# Fitting a minibinder to a DUF551 domain-containing protein

The binding site on this DUF551 domain-containing protein posed a problem of mixed chemistry. Its phenylalanine and leucine side chains favor burial, but they lie among acidic residues and asparagines, which need polar partners once water is displaced. A 66-residue minibinder had to accommodate both.

Target sequence: MPVQIDMKMPESCEACPFPSYGSHGIFCAAMKRYADIPEDEIWERRADDCPLVETEDRNWHVMADGDLPQKEDQYLVTISANGFVEVLKGFWKHGRMDFINEDGCYFDDLNLVATAWMKWPEPWEGAEK

Starting binder: QSKLFNILRIRMIDKKTGKELEVEEVPKPVTGRQAIRIMMRIAAELRKQGYTGKTNFEIIEVIEEQ

A model of the two together, with the target as the first chain:
Amino acid sequence: MPVQIDMKMPESCEACPFPSYGSHGIFCAAMKRYADIPEDEIWERRADDCPLVETEDRNWHVMADGDLPQKEDQYLVTISANGFVEVLKGFWKHGRMDFINEDGCYFDDLNLVATAWMKWPEPWEGAEK
Amino acid sequence: QSKLFNILRIRMIDKKTGKELEVEEVPKPVTGRQAIRIMMRIAAELRKQGYTGKTNFEIIEVIEEQ
């Protein structure tokens, strides 16, 4: 059962927090078994059977960088308003280069400053069958 | 984690005239998300009543609880 951990992909088993020395070599807590790697290679690479997979990153697009949505669609939007910073959903409109909320109000008309956006997440694939 | 704010009132103000269009008392501490939702609800209600002008919100007394 996969989980996500906020860490960079380790360059080697030595750099990884999961491996430890055991009686039969390098035991990897993530696999709950001994890893397929010689002890003298843990400084150079991850084990051939390493289960770690990079997830899609934190895809915030910074609007001040000119990175604006390309499609009129729904997005997650980081806004700043009256000293508050929150995430709202917003629908991008090319005509005003701005988002609208669920009531059809543009963020600019509400003094909600859109600072970053990210794609709306895809549905979980398991729901199909 | 969730930061609470003591906000006495949220005022919706006509941007051109500076006149108060609506005000809502906030009797208990709220998160930033809750404050934003209050602001959006006030704006939506005024639009239902036919208001079409640009608005600002003004927050009266913010005391941060941490």

Each variant carried one swap in the binder and was compared with the parent, the best design up to that point. All structures and binding outcomes were predicted, and none was measured.

## 1. Ile59Val

Ile59, on the binder's third strand, rested against target Asn82 and Phe84. By the model's reckoning, the Ile59Val variant bound about as well as the parent, which was retained. Valine kept both contacts, suggesting that the extra carbon was dispensable.

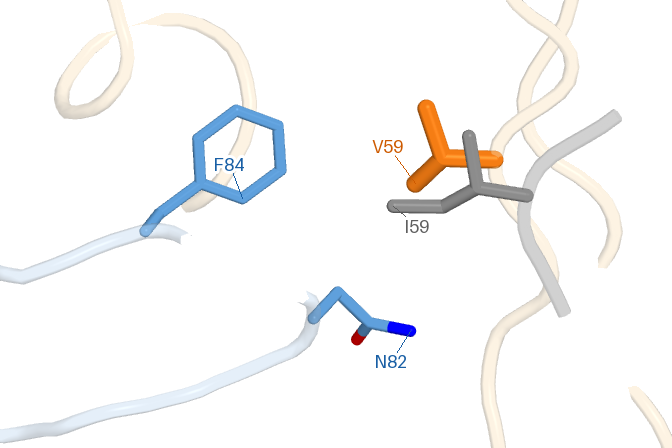
Ile59Val is shown with the old side chain in gray, the new one in orange, and target Asn82 and Phe84 in blue. Throughout, dashed lines are the polar contacts of just the one model drawn; the description keeps to bonds found in a majority of the models.

## 2. Lys54Asp

Binder loop residue Lys54 only grazed target Asp108 and Asp109. When Lys54Asp was introduced, predicted binding held steady, and the swap was not kept. Aspartate found no lasting partner, but the binder shifted: its Ala43 met target Leu110, Arg47 hydrogen-bonded to the backbone of target Asp109, and the Thr55 backbone bonded to target Asn111. These gains may have offset charge repulsion.

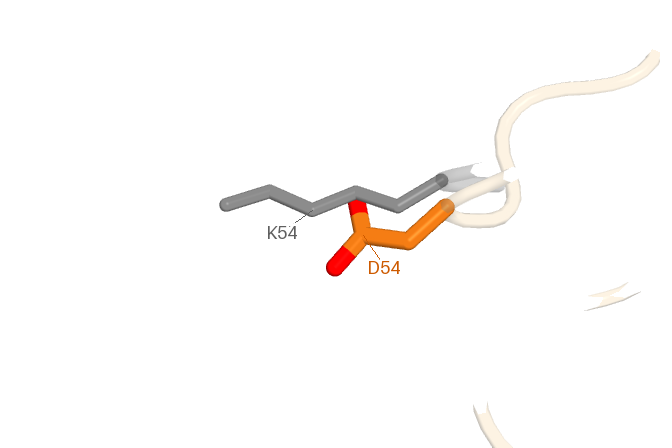
Lys54Asp is shown with the old binder laid onto the new pose and no target residue close enough to draw.

## 3. Phe5Tyr

Phe5, on the binder's first strand, lay against target Phe84. Phe5Tyr left computed binding about level, so the parent stayed. The variant could not be placed confidently on the target, leaving the added hydroxyl's role unknown.

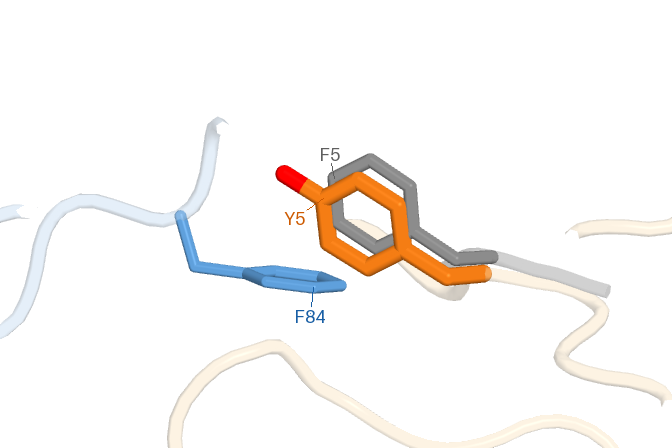
Phe5Tyr is shown beside target Phe84.

## 4. Ala43Ser

Ala43, in the binder's helix, brushed target Leu110. The model rated Ala43Ser about equal to the parent, and it was set aside. No reliable pose emerged, though serine's small size may explain the tolerance.

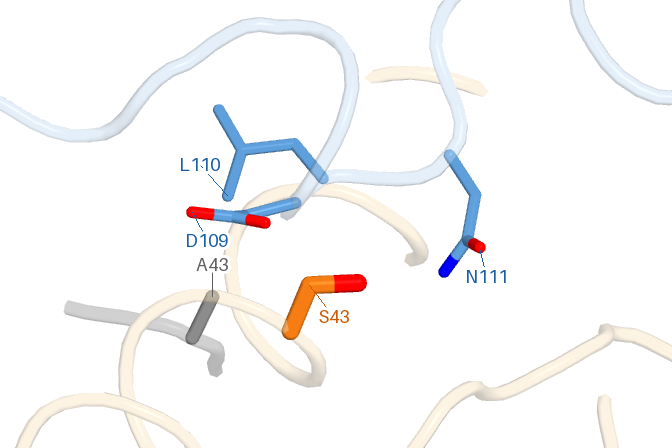
Ala43Ser appears with target Asp109, Leu110 and Asn111.

## 5. Gly32Ala

Binder helix residue Gly32 lightly touched target Phe84 and Glu86. With Gly32Ala introduced, modelled binding hardly moved, and the parent remained. The pose was too uncertain to show where the added methyl group sat.

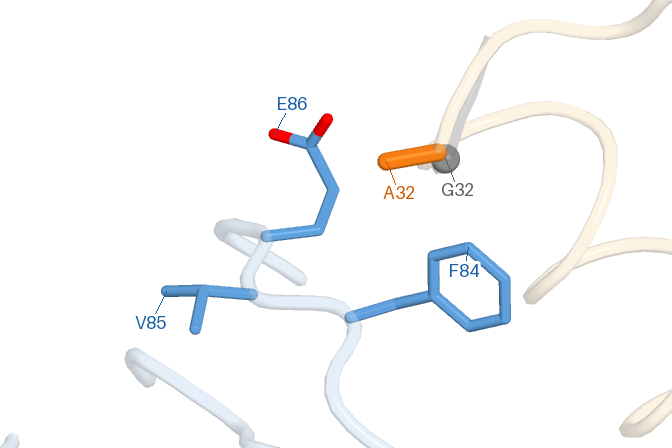
Gly32Ala appears with target Phe84, Val85 and Glu86.

## 6. Ala35Lys

Ala35, in the binder's helix, packed against target Phe84. Ala35Lys weakened predicted binding and was discarded. There was no dependable pose, but a long, charged side chain probably suited this close hydrophobic contact less than a methyl group did.

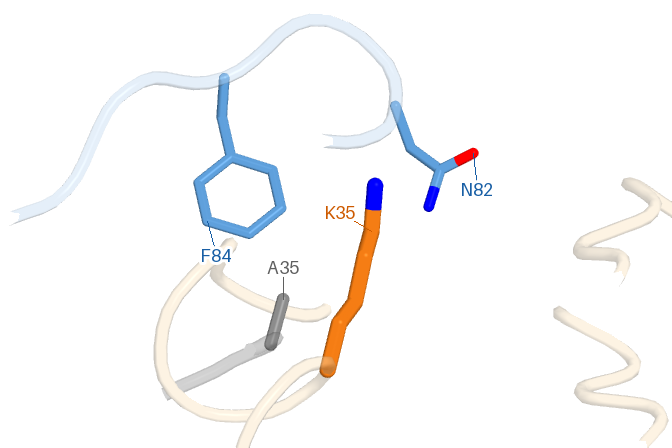
Ala35Lys is shown near target Asn82 and Phe84.

## 7. Phe57Ile

Phe57, on the binder's third strand, hydrogen-bonded through its backbone to target Asn82. By the model's estimate, Phe57Ile roughly matched the parent, which stayed in place. Its contacts were uncertain, but the result suggested that another hydrophobic side chain could stand in for the ring.

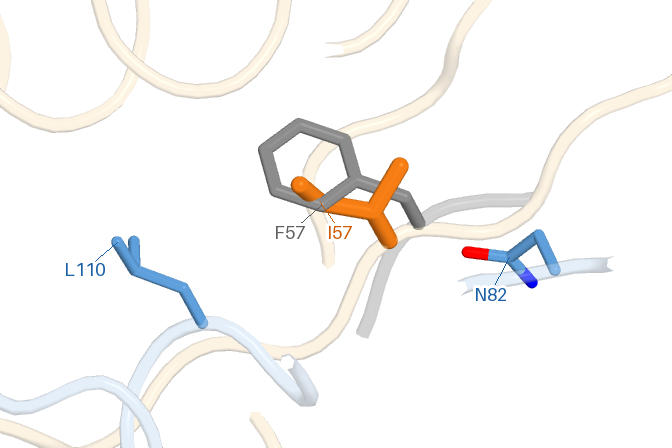
Phe57Ile appears with target Asn82 and Leu110.

## 8. Lys15Asp

Lys15, in a binder loop, made only glancing contact with target Asn111. When Lys15Asp was introduced, predicted binding improved, and this variant became the parent.

Asp15 hydrogen-bonded to target Asn111, a plausible source of the gain because a carboxylate readily accepts a bond from an amide. Binder Lys54 also settled against target Asp108 and Asp109, and binder Met39 traded target Asn82 for Leu112. Binder Ile7 and Ile36 lost their packing against target Phe84 and Ile79, respectively.

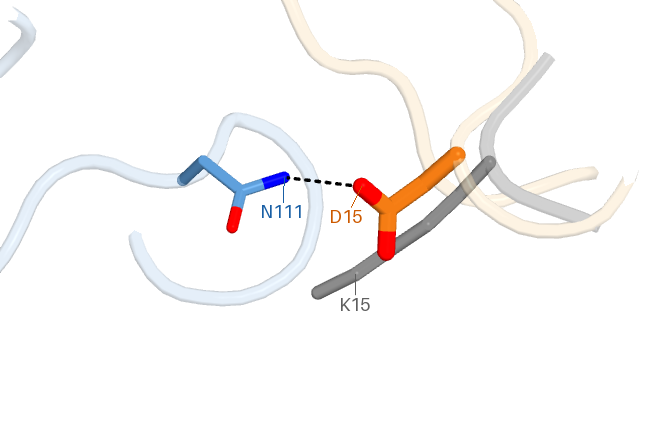
Lys15Asp is shown with target Asn111, the old binder laid onto the new pose.

## 9. Asn56Ser

Asn56, on the binder's third strand, leaned on target Asn111. Computed binding deteriorated with Asn56Ser, so asparagine stayed. Serine scarcely reached Asn111, and binder Met39 and Lys54 lost their newly gained packing, although Ile36 and Ala43 added contacts. Asparagine's greater reach may have helped seat this strand.

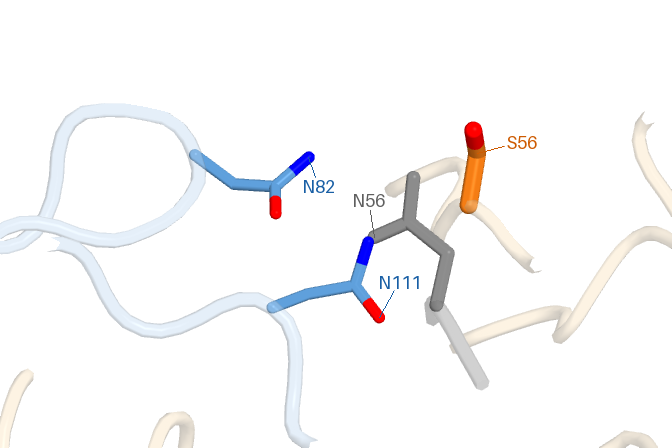
Asn56Ser appears with target Asn82 and Asn111.

## 10. Arg47Ser

Binder helix residue Arg47 lay against target Cys105. The model judged Arg47Ser a far weaker binder than the parent, and it was rejected. No trustworthy pose was obtained, but the swap removed a long, positive side chain that probably complemented this acidic stretch of the target.

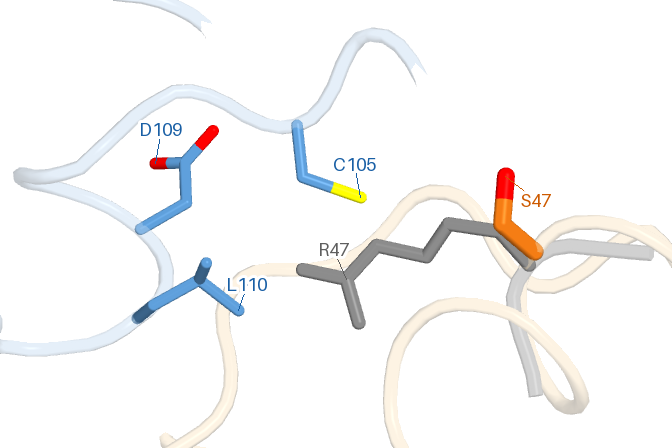
Arg47Ser is shown with target Cys105, Asp109 and Leu110.

## 11. Thr55Asn

Thr55, on the binder's third strand, hydrogen-bonded to the backbone of target Asp109 through both its backbone and its hydroxyl. Its backbone also bonded to target Asn111. When Thr55Asn was introduced, predicted binding declined, and threonine was retained. The pose was unresolved, but asparagine may have lacked both the hydroxyl's geometry and threonine's preference for strands.

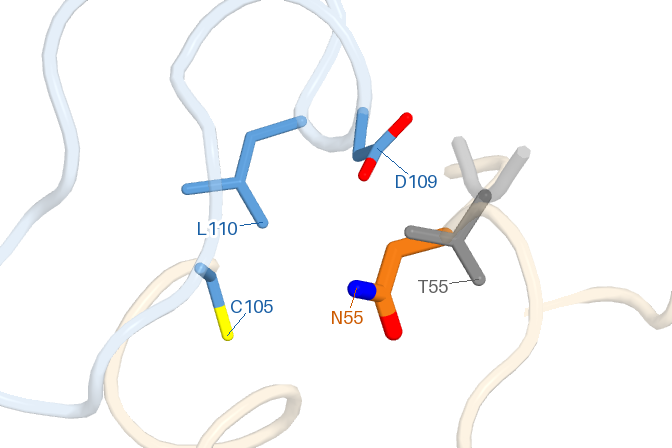
Thr55Asn appears with target Cys105, Asp109 and Leu110.

## 12. Gly32Ala alongside Asp15

In the parent carrying Asp15, Gly32 still only skimmed target Phe84 and Glu86. Gly32Ala lowered modelled binding and was dropped. Alanine packed against Phe84 and binder Ile36 against Glu86, but binder Met39 lost target Leu112, and Phe57 lost its packing on target Ala81 and Asn82. A methyl group tolerated earlier apparently disturbed this parent's fit.

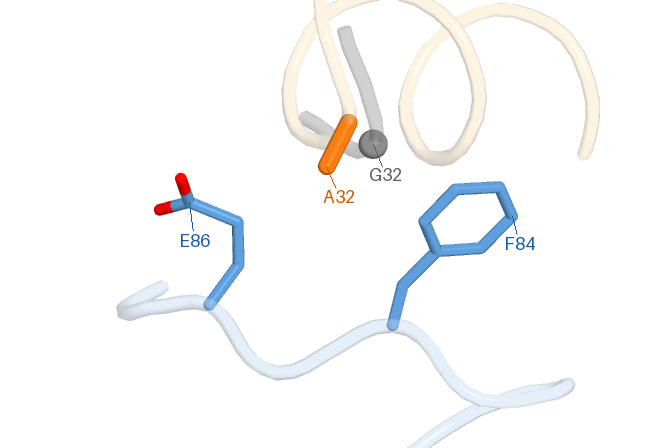
Gly32Ala is shown beside target Phe84 and Glu86.

## 13. Phe57Tyr

Binder Phe57 now packed against target Ala81 and Asn82, besides making its backbone hydrogen bond. By the model's reckoning, Phe57Tyr was about as good a binder as the parent, and it was not adopted. Tyrosine preserved the packing, which perhaps sufficed even though the backbone bond and the contact between binder Arg47 and target Cys105 disappeared.

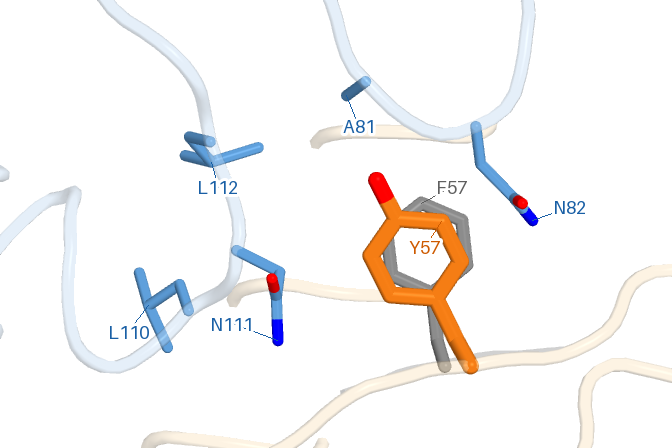
Phe57Tyr appears among target Ala81, Asn82, Leu110, Asn111 and Leu112.

## 14. Phe57Arg

Phe57Arg replaced the same ring beside target Ala81 and Asn82. With this swap, predicted binding fell sharply, and phenylalanine stayed. The variant had no reliable pose. Since isoleucine and tyrosine had each been tolerated in their parents, the likely problem was charge at a position suited to hydrophobic packing.

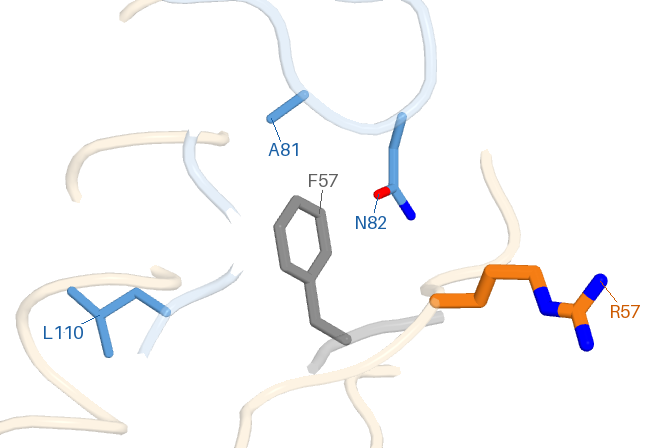
Phe57Arg is laid onto the earlier design's pose, with target Ala81, Asn82 and Leu110.

## 15. Ala43Pro

Binder helix residue Ala43 remained in marginal contact with target Leu110. Ala43Pro reduced computed binding and was discarded. Proline packed against Leu110, and binder Ile36 and Met39 gained contacts, but Met39 lost target Leu112 and binder Phe57 lost its packing. Unlike alanine or serine, proline cannot donate a backbone hydrogen bond, so it may have distorted the helix.

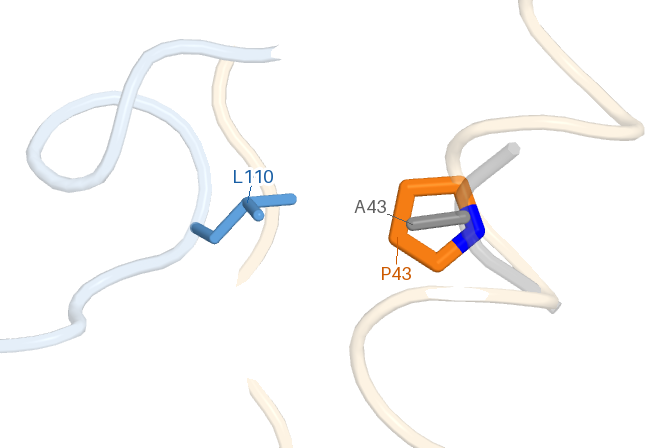
Ala43Pro is shown beside target Leu110.

## 16. Lys54Glu

Binder loop residue Lys54 now rested on target Asp108 and Asp109, forming a salt bridge with the former. The model ranked Lys54Glu a weaker binder, so lysine stayed. Although the pose was uncertain, glutamate presumably turned attraction into repulsion. Aspartate may have been tolerated earlier because the starting design had no such bridge to lose.

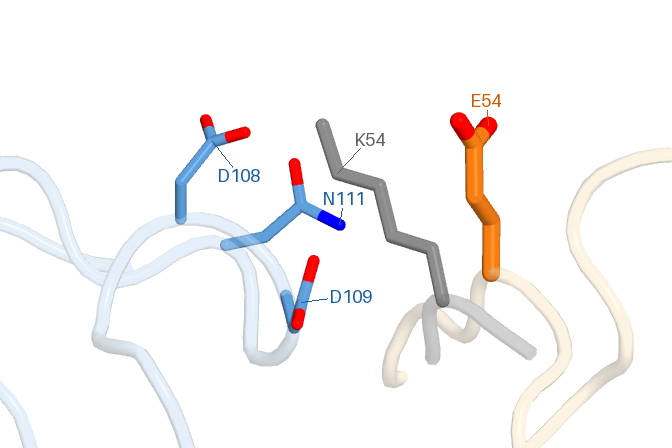
Lys54Glu is laid onto the earlier design's pose, with target Asp108, Asp109 and Asn111.

## 17. Phe5Gln

Phe5, on the binder's first strand, still contacted target Phe84. When Phe5Gln was introduced, predicted binding improved greatly, and the variant became the parent.

Glutamine itself made no persistent target contact. However, binder Phe57 now reached Phe84, Met40 met target Leu110, and Asn56 hydrogen-bonded to target Asn82, while Arg47 left target Cys105. Removing the ring, which tyrosine had preserved, may have let the helix and third strand settle more favorably.

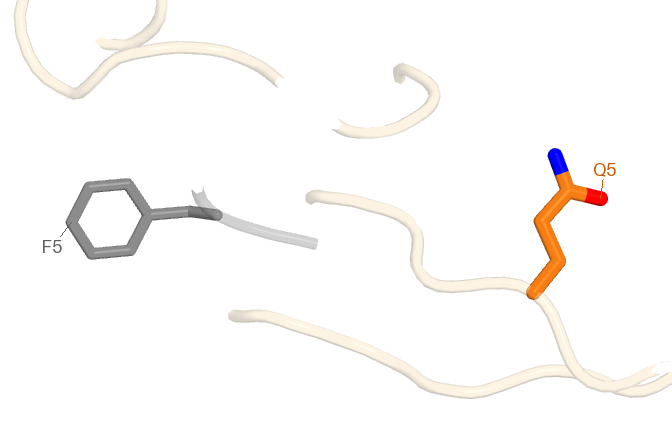
Phe5Gln is shown with the old binder laid onto the new pose and no target residue near enough to draw.

## 18. Ile42Thr

Ile42, in the binder's helix, had no stable contact with the target. Modelled binding deteriorated steeply with Ile42Thr, and the parent was kept. Threonine had no stable contact either, yet the contacts just gained by binder Met40, Asn56 and Phe57 vanished. The effect was presumably indirect, perhaps through a less stable helix or looser packing within the binder.

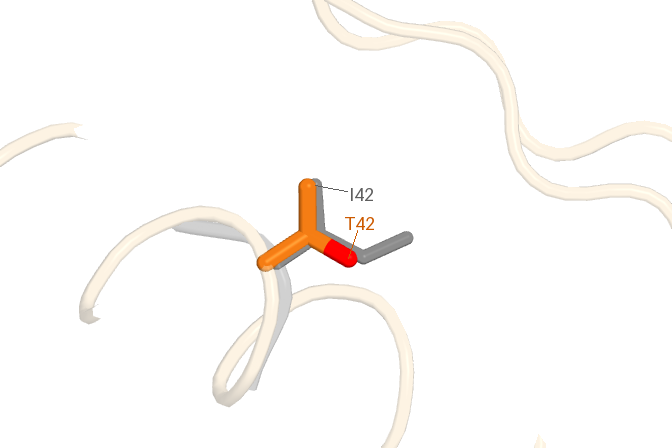
Ile42Thr is shown with no target residue close enough to draw.

## What this target wants from a binder

The best design carried Lys15Asp and Phe5Gln. It had a confidently modelled interface and was predicted to bind far better than the starting design.

Final binder: QSKLQNILRIRMIDDKTGKELEVEEVPKPVTGRQAIRIMMRIAAELRKQGYTGKTNFEIIEVIEEQ

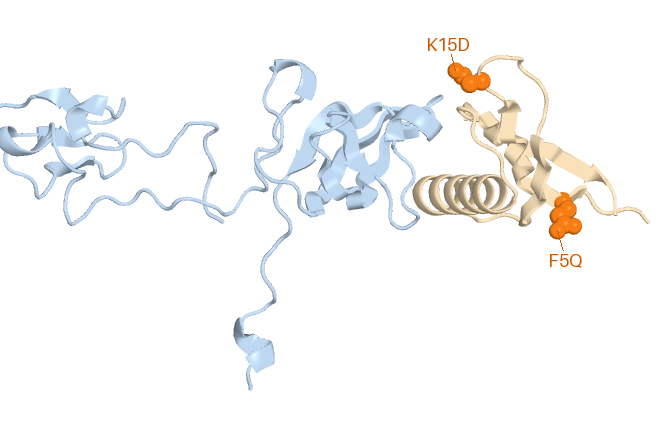
The final complex shows the target in pale blue and the binder in pale orange, with binder Gln5 and Asp15 as orange spheres.

The predictions favored a hydrophobic center, in which binder Ile36, Met39, Met40, Phe57 and Ile59 together covered target Phe84, Leu88, Leu110 and Leu112. Position 57 accepted bulky, uncharged side chains, and valine could serve at 59 in the starting design.

Around this center, they favored matched polar groups: binder Asp15 for target Asn111, Lys54 for target Asp108, Asn56 for target Asn82, and both Thr55 and Arg47 for the backbone of target Asp109. Binder Arg33 hydrogen-bonded to target Glu86 and Val87, although, like positions 36, 39 and 40, it was never varied.

The predictions also preferred glutamine to an aromatic ring at binder position 5, and isoleucine to threonine at 42, though neither preferred residue steadily touched the target. They disfavored long, positive side chains at 35 and 57, proline at 43, serine at 47 or 56, and asparagine at 55. Once Asp15 was present, alanine at 32 and glutamate at 54 were also swaps to avoid.